Reshaping a minibinder against a DUF4160 protein

The surface this minibinder covered had a charged end and a greasier one. A target helix presented arginine, lysine and glutamate around a hydrophobic patch, while nearby strands and loops offered nonpolar side chains and exposed backbone. The target was a DUF4160 domain-containing protein from Pseudomonadota.

Target sequence: MPLISVFFGIVIRMWHDDHPPPHIHVEYQGFEALVDIRTGRISQGGLPRKVAAIVAEWCQVHQDELMHNWNRAQRFEPLQPIQGQIVIKLLEARYLGHCRLELLFSDGHLGVFDVGAYLAARSGPLLDELHSESYLQRFLIDAGALGWPNGLELSPMRLYELCEAREAA

Starting binder: QEPPNRFKLTPEEREEYERLMAAPESFLEALDRLDEMEERSEDSEALERIMREMIRAFMEWQGRAMNEFIRRVEERREAARRQ

Folding the sequences together gives this model.
């Protein structure tokens, strides 16, 4: 299920070819809800009151973008990320060994990207070079995205979805 | 020579980033307080309007502040690449 936005620790996703009326899937600290795009109201599940208010205001501000994504989702077209209060970009990256990277995102999320697991599920000429651990360590951050010299680039929103969260201290 | 700071924030950037990121937590605490007042108030419509205004204002402010911070980090990294 594509990730389309993250803000205040609230994760917004949209399912391709989902049943009307137009809605988003919202996750917050174990709460789950469906929220109607047009009204901003919860149609199924639940959220803490403050979180529901934040999501409702966010829906109102981005209603056109959300409806555009809904229409794309009905056609199985790629969804466009929608900005929360912070543009999600990669701020720091550190090699942990064993083909794993620690990533700090602009919203404060600290996650672990398992490049090995990513490669196991995918193939392609740009990915082949990352099977070399020495080449994998040549990552860089360019315009907030994770990249490698061969031109491979992974967007910050995609990385956000792929990362395993660090255990909270 | 040590690698460029392409992977890490400088100590000064880290401090500024941490100040920016403390604001969301403080804001959520303010919303909790407003929620408590609304439960005790007979004028819940006014408090709800204030909550919506606070949320919209905070979202606009932090978005601009964080984007400006990110731009400065990217400018530093680009400048370092030219040397």
């Amino acid at each position: 299920m594509p990730l389309i936005s993250v803000f205040f620790g609230i994760v917004i996703r949209m399912w391709h070819d989902d049943h009307p009326p137009p809605h988003i899937h919202v996750e917050y600290q174990g709460f789950e809800a469906l929220v109607d795009i047009r009204t901003g109201r919860i149609s199924q599940g639940g959220l803490p009151r403050k979180v529901a208010a934040i999501v409702a205001e966010w829906c109102q501000v981005h209603q056109d973008e959300l409806m555009h994504n809904w229409n794309r989702a009905q056609r199985f077209e790629p969804l466009q990320p929608i900005q929360g209060q912070i543009v999600i970009k990669l701020l720091e990256a550190r090699y942990l060994g064993h083909c794993r990277l620690e990533l700090l995102f602009s919203d404060g999320h600290l996650g672990v990207f398992d490049v090995g697991a990513y490669l196991a599920a995918r193939s392609g000429p740009l990915l082949d070079e990352l099977h070399s651990e020495s080449y994998l360590q040549r990552f860089l951050i360019d315009a907030g995205a994770l990249g490698w010299p061969n031109g491979l680039e992974l967007s910050p929103m995609r990385l956000y979805e792929l990362c395993e969260a660090r255990e909270a201290a | 020579q040590e690698p460029p700071n392409r992977f890490k924030l400088t100590p000064e950037e880290r401090e500024e980033y941490e100040r920016l990121m403390a604001a969301p937590e403080s804001f959520l605490e303010a919303l909790d307080r407003l929620d408590e007042m609304e439960e005790r108030s007979e004028d819940s419509e006014a408090l709800e309007r204030i909550m919506r205004e606070m949320i919209r204002a905070f979202m606009e402010w932090q978005g601009r502040a964080m984007n400006e911070f990110i731009r400065r980090v990217e400018e530093r990294r680009e400048a370092a690449r030219r040397q």

All structures and binding changes here were computed by a model, not measured.

The binder's opening loop laid Phe7 and Leu9 along the target strand carrying Glu92 and Ala93. Its first helix ran from there to target Arg49 and Lys50, and its second returned past target Glu57, Phe8 and Lys89. Each round applied swaps to the best design so far, called the template.

Round 1 changed binder Glu74 to Leu and Arg77 to Asp, both in the second helix. Predicted binding stayed about level, and the template stood. Leucine gave up the salt bridge to target Lys89 but rested against it and Ala143. Aspartate lost arginine's hydrogen bond to the backbone of target Leu91 and only grazed Ile141. Neither polar link appeared essential.

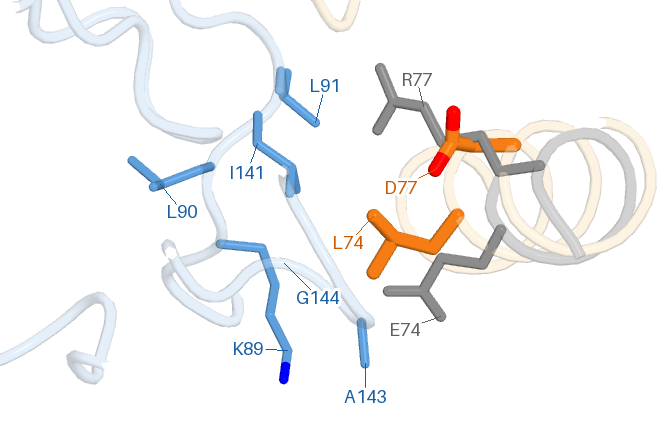
Glu74 to Leu and Arg77 to Asp, with old side chains gray, new ones orange, and target residues including Lys89, Leu91 and Ala143 blue. The close-ups each come from a single predicted structure, whose polar contacts are dashed; a bond that most other predictions lack is treated as absent in the text.

Round 2 swapped Leu9 to Asn in the binder's loop and Leu28 to Phe in its first helix. The pair underperformed in silico. Leu9 had lain against target Glu92 and shared a backbone hydrogen bond with it, while Leu28 had touched target Lys50. The variant could not be placed reliably, so no new contacts explained the result.

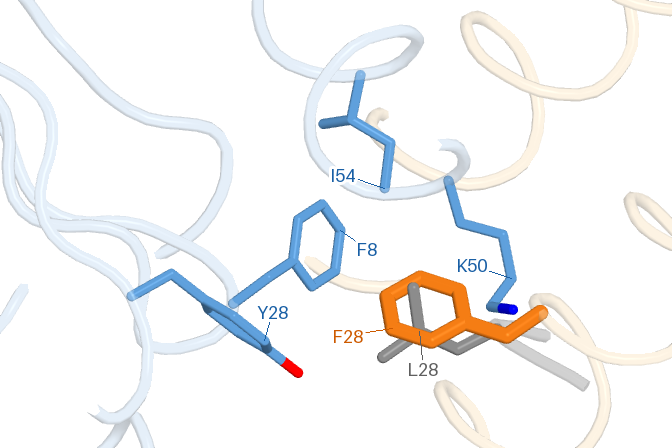
Leu28 to Phe beside target Phe8, Tyr28, Lys50 and Ile54.

In round 3, binder Leu9 to Gln came with Asp35 to Asn in the first helix, for a large predicted loss. No trustworthy pose emerged. Neutral asparagine could not have reproduced Asp35's salt bridge to target Arg49, and glutamine put a polar group where leucine had packed. Either could have contributed.

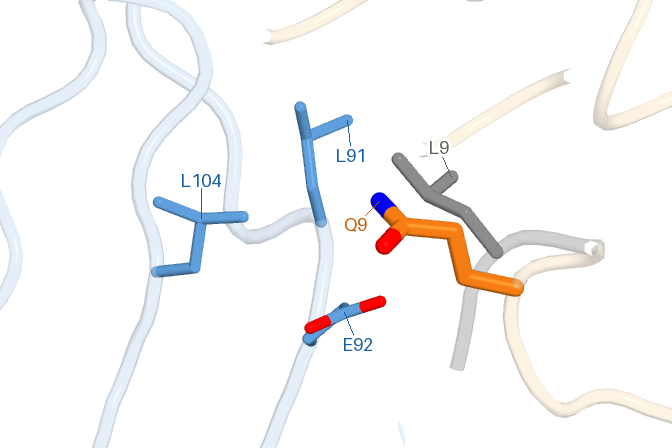
Leu9 to Gln, overlaid on the earlier design's pose, near target Leu91, Glu92 and Leu104.

Round 4 changed Tyr17 to His in the binder's first helix and Arg52 to His in its second. The modelled interface improved, and this became the template. Tyrosine had touched target Leu91 and Ser106 and hydrogen-bonded to the backbone of Phe105 and Gly108. The smaller histidine kept Leu91 and bonded to the Ser106 backbone instead.

Binder His52 traded a salt bridge with target Glu57 for a hydrogen bond and added packing on target Ala53, as did neighboring binder Met51. Compact rings that both pack and hydrogen-bond may have suited these partly polar spots, even though salt bridges to target Lys89 and Asp142 disappeared elsewhere. Neither swap was tested alone.

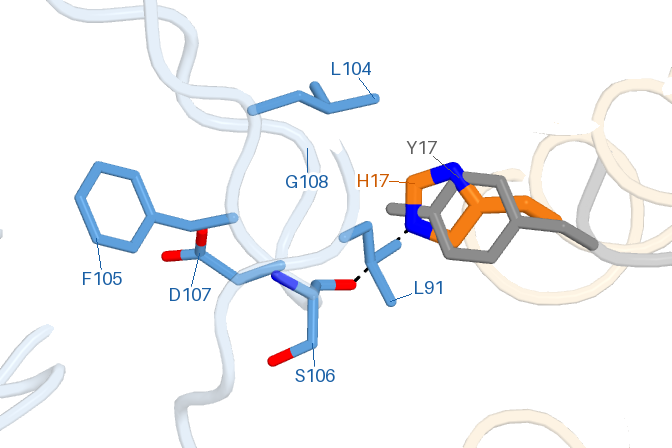
Tyr17 to His beside target Leu91 and the stretch from Leu104 to Gly108.

Round 5 took binder His17 to Phe and, in the second helix, Ile70 to Tyr. By the model, this design was far less likely to bind, and its position on the target was uncertain. Phenylalanine lacked the ring nitrogens needed for histidine's bond to target Ser106, and tyrosine may have been too bulky where isoleucine had met target Lys89.

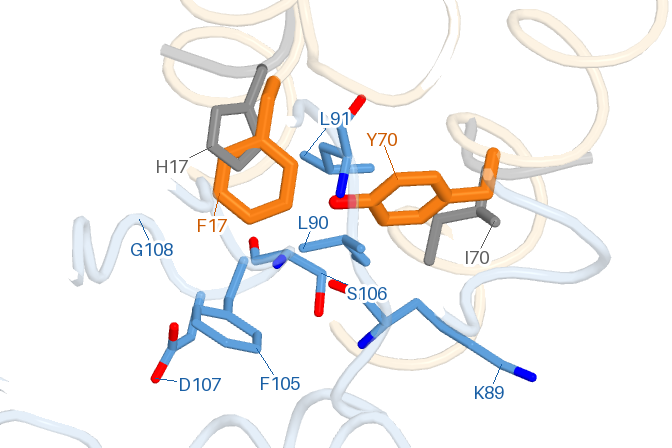
His17 to Phe and Ile70 to Tyr, overlaid on the earlier design's pose, with target Lys89, Leu91 and Ser106.

Binder Ile70 to Gln and Glu74 to Leu made up round 6. The modelled interaction got weaker. The binder shifted, position 70 left target Lys89, position 74 left Ala143 and Gly144, and binder Phe7 lost its backbone bond to target Ala93. Since Leu74 had been tolerated in round 1, suspicion fell on the polar glutamine, although the template had changed in between.

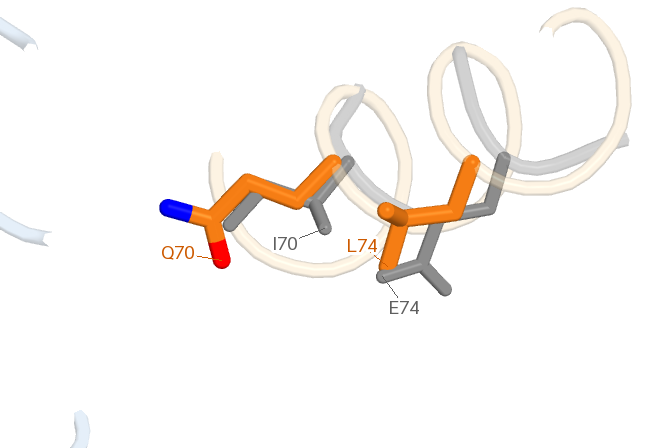
Ile70 to Gln and Glu74 to Leu, with the old binder laid onto the new pose.

Round 7 swapped Arg14 to Gln in the binder's first helix and Asn67 to Pro in its second. The design performed about the same in silico, and neither swap was kept. Glutamine merely brushed target Glu92, where arginine had formed a salt bridge. Proline, usually awkward within a helix, settled against target Val87, which asparagine had hardly reached. The effects may have been small or may have cancelled.

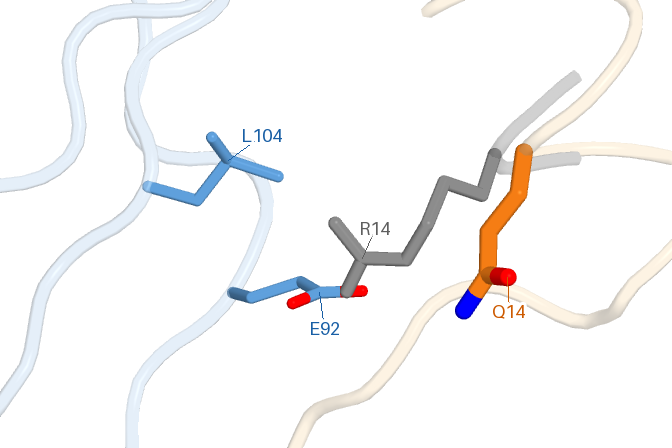
Arg14 to Gln near target Glu92 and Leu104.

Round 8 altered neighbors in the binder's second helix, Ile55 to Phe and Arg56 to Tyr. The modelled interface deteriorated sharply. Ile55 had nestled among target Ala53, Ile54 and Glu57, and Arg56 had paired with the charge on Glu57. With no dependable pose to inspect, crowding and the missing positive charge were only plausible explanations.

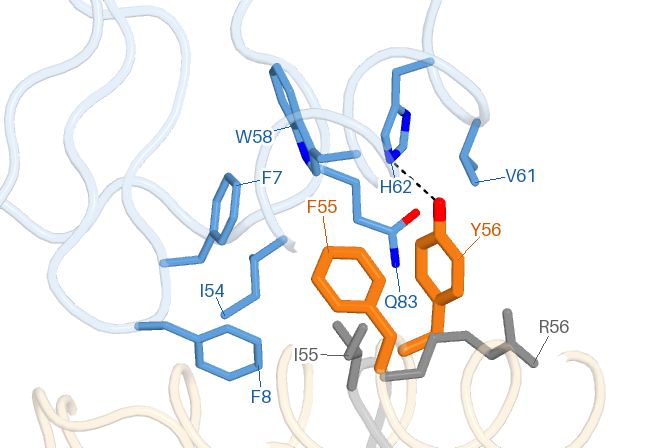
Ile55 to Phe and Arg56 to Tyr, with target residues including Phe8, Ile54 and Trp58.

Round 9 brought Glu38 to Ile in the binder's first helix and Gln62 to Tyr in its second. The result was a large predicted gain, and both swaps joined the histidines in the template. Isoleucine surrendered a salt bridge to target Arg49 but still leaned on that residue, which kept binder Asp35 and Glu39 as acidic partners. Tyrosine retained glutamine's contact with target Ile86 and also reached target Phe8.

The surrounding packing rearranged too: binder Met59 gained contact with target Phe8, while binder Phe27 and Leu28 lost it. An aromatic ring spanning hydrophobic residues on separate target loops was an appealing explanation, but the credit belonged to the pair.

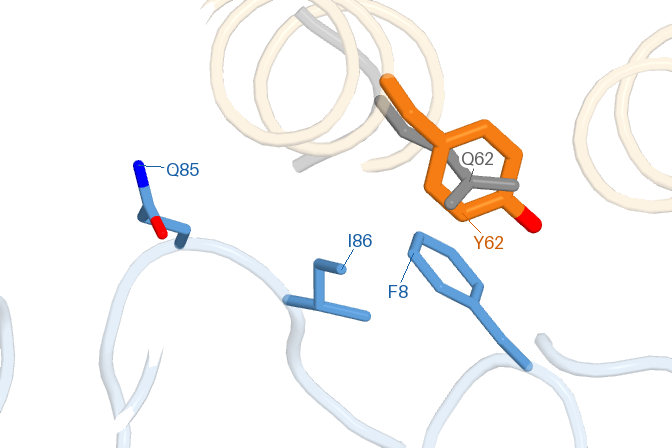
Gln62 to Tyr beside target Phe8, Gln85 and Ile86.

In round 10, binder Arg14 to Lys and Ile55 to Tyr together underperformed the new template in silico. Lysine preserved the salt bridge to target Glu92. Tyrosine still touched target Ile54 and Glu57 but not Ala53, while binder His52 lost Ala53 and binder Met59 lost target Trp58. As in round 8, a large ring at position 55 seemed a poor fit against the target helix.

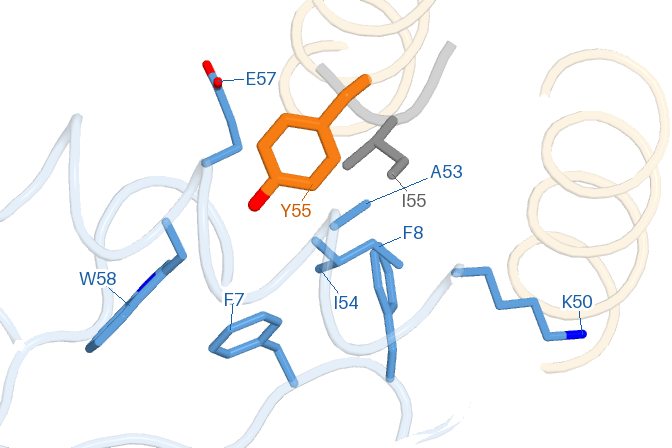
Ile55 to Tyr among target residues including Ala53, Ile54, Glu57 and Trp58.

Round 11 combined Glu39 to Asp in the binder's first helix with Ile70 to Lys. The model made this variant less likely to bind. Aspartate maintained the salt bridge to target Arg49, but lysine left target Lys89 and Ser106 and only skimmed Gln83. The pose moved, again separating binder Phe7 from target Ala93. As with glutamine and tyrosine, losing a compact nonpolar side chain may have mattered, here perhaps compounded by repulsion from Lys89.

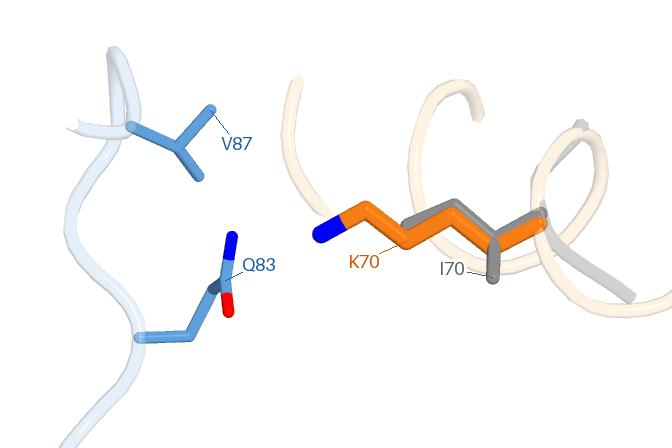
Ile70 to Lys near target Gln83 and Val87, with the old binder laid onto the new pose.

Round 12 changed binder Leu9 to Val and, in the second helix, Met59 to Phe. The modelled interaction became much weaker. The shorter valine held target Glu92 but no longer reached Leu91, and binder Phe7 lost target Ile141. Phe59 kept target Phe8 and Trp58 and exchanged Ile86 for Ile54, Glu57 and Gln85. Looser loop packing may have hurt, but the contacts did not explain so large a drop.

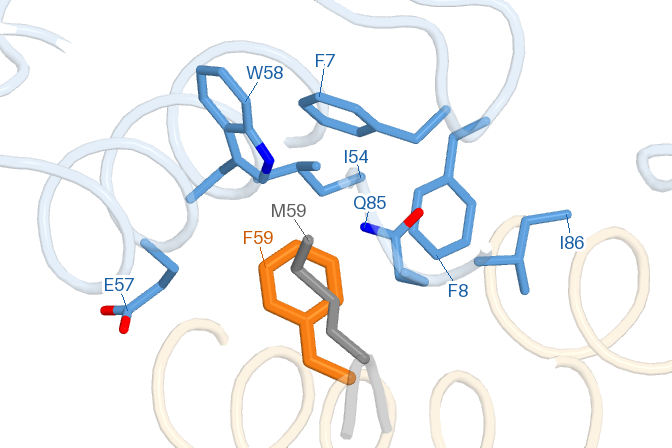
Met59 to Phe among target residues including Phe8, Ile54, Trp58 and Ile86.

Round 13 paired Leu9 to Met with Phe69 to Glu in the binder's second helix. It underperformed badly in silico. Both original residues had rested on target Leu91, and neither replacement found a lasting contact. The binder moved, losing hydrogen bonds to the target backbone at Ala93 and Ser106. Placing a charge beside Leu91 was plausibly costly, though methionine's share remained unknown.

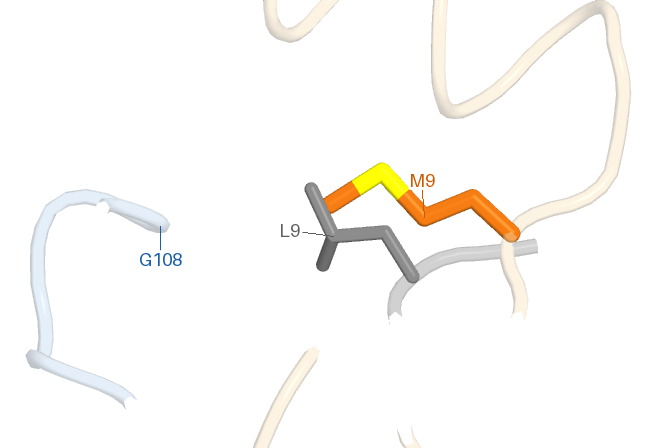
Leu9 to Met with target Gly108, the old binder laid onto the new pose.

Round 14 tried binder Leu9 to Arg with Leu28 to Phe, and the modelled interface deteriorated. Arginine kept leucine's contacts, reached target Leu104 and formed a salt bridge with Glu92. Phenylalanine added target Phe8 and Ile54 to Lys50. However, binder Arg14 lost its own bridge to Glu92, and binder Leu31 and Met59 lost Ile54 and Phe8 respectively. The newcomers may simply have displaced useful neighbors.

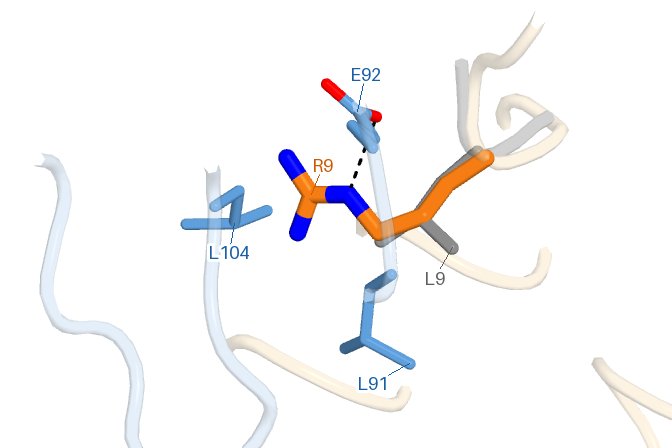
Leu9 to Arg beside target Leu91, Glu92 and Leu104.

In round 15, the binder's swaps were Phe7 to Leu in the loop and Arg77 to Leu. They produced a predicted loss. Leu7 kept the backbone bond to target Ala93 and the packing on Phe139 and Ile141, but missed Leu140. Leu77 exchanged a hydrogen bond to target Leu91 for contact with Ile141. Because Arg77 had seemed dispensable in round 1, the smaller side chain at position 7 was the likelier cause.

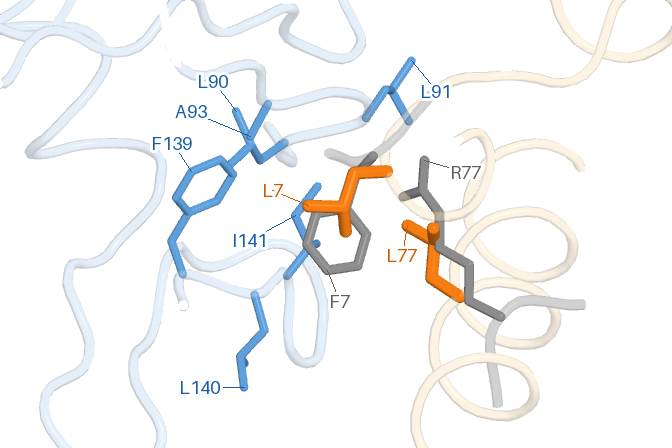
Phe7 to Leu and Arg77 to Leu, with target residues including Leu91, Ala93, Phe139, Leu140 and Ile141.

Round 16 swapped Asn5 to Ser in the binder's loop and Met21 to Glu in its first helix. The modelled interaction weakened. Serine lost a faint touch on target Ala93. Glutamate stayed against target Gly108 but dropped methionine's contact with Asp107, perhaps because the negative charges repelled each other.

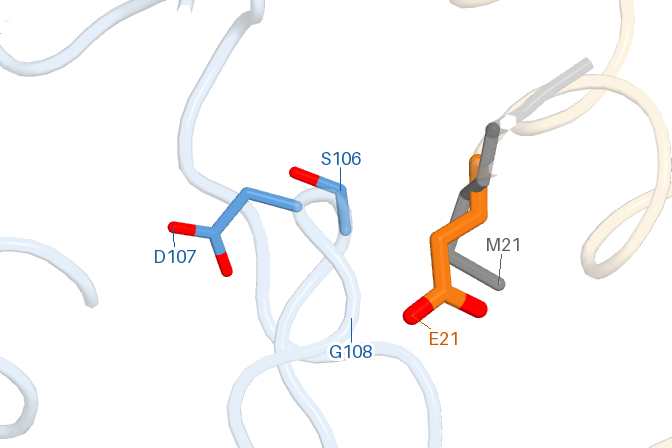
Met21 to Glu beside target Ser106, Asp107 and Gly108.

The best design overall was the template from round 9, carrying Tyr17 to His, Glu38 to Ile, Arg52 to His and Gln62 to Tyr. It far outperformed the starting binder in silico, and its interface was confidently predicted.

Final binder: QEPPNRFKLTPEEREEHERLMAAPESFLEALDRLDEMIERSEDSEALERIMHEMIRAFMEWYGRAMNEFIRRVEERREAARRQ

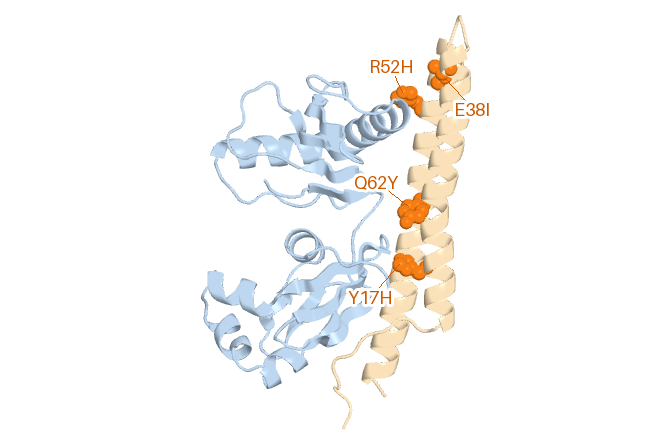
The final complex, with the target pale blue, the binder pale orange and side chains that differ from the start as orange spheres.

Along the target's strands, the predictions favored a binder with aromatic Phe7, leucine at position 9 and intact backbone bonds to target Glu92 and Ala93. Nearby, they favored a small hydrogen-bonding ring at binder position 17, uncharged Met21, and nonpolar Phe69 and Ile70. Over the target's helix and Phe8, the preferred binder had His52, compact Ile55, flexible Met59 and aromatic Tyr62. Its acidic residues faced target Arg49 and Lys50, with nonpolar Ile38 alongside, and its Arg56 faced target Glu57.

The predictions disfavored replacing binder Leu9, shrinking Phe7, large rings at 55 or 59, polar or bulky residues at 70, and negative charge at 21 or 69. Binder positions 14, 67, 74 and 77 looked more forgiving. Every swap came with a partner, so these preferences remained inferences, but preserving well-fitted hydrophobic packing generally seemed to count for more than adding contacts or keeping every salt bridge.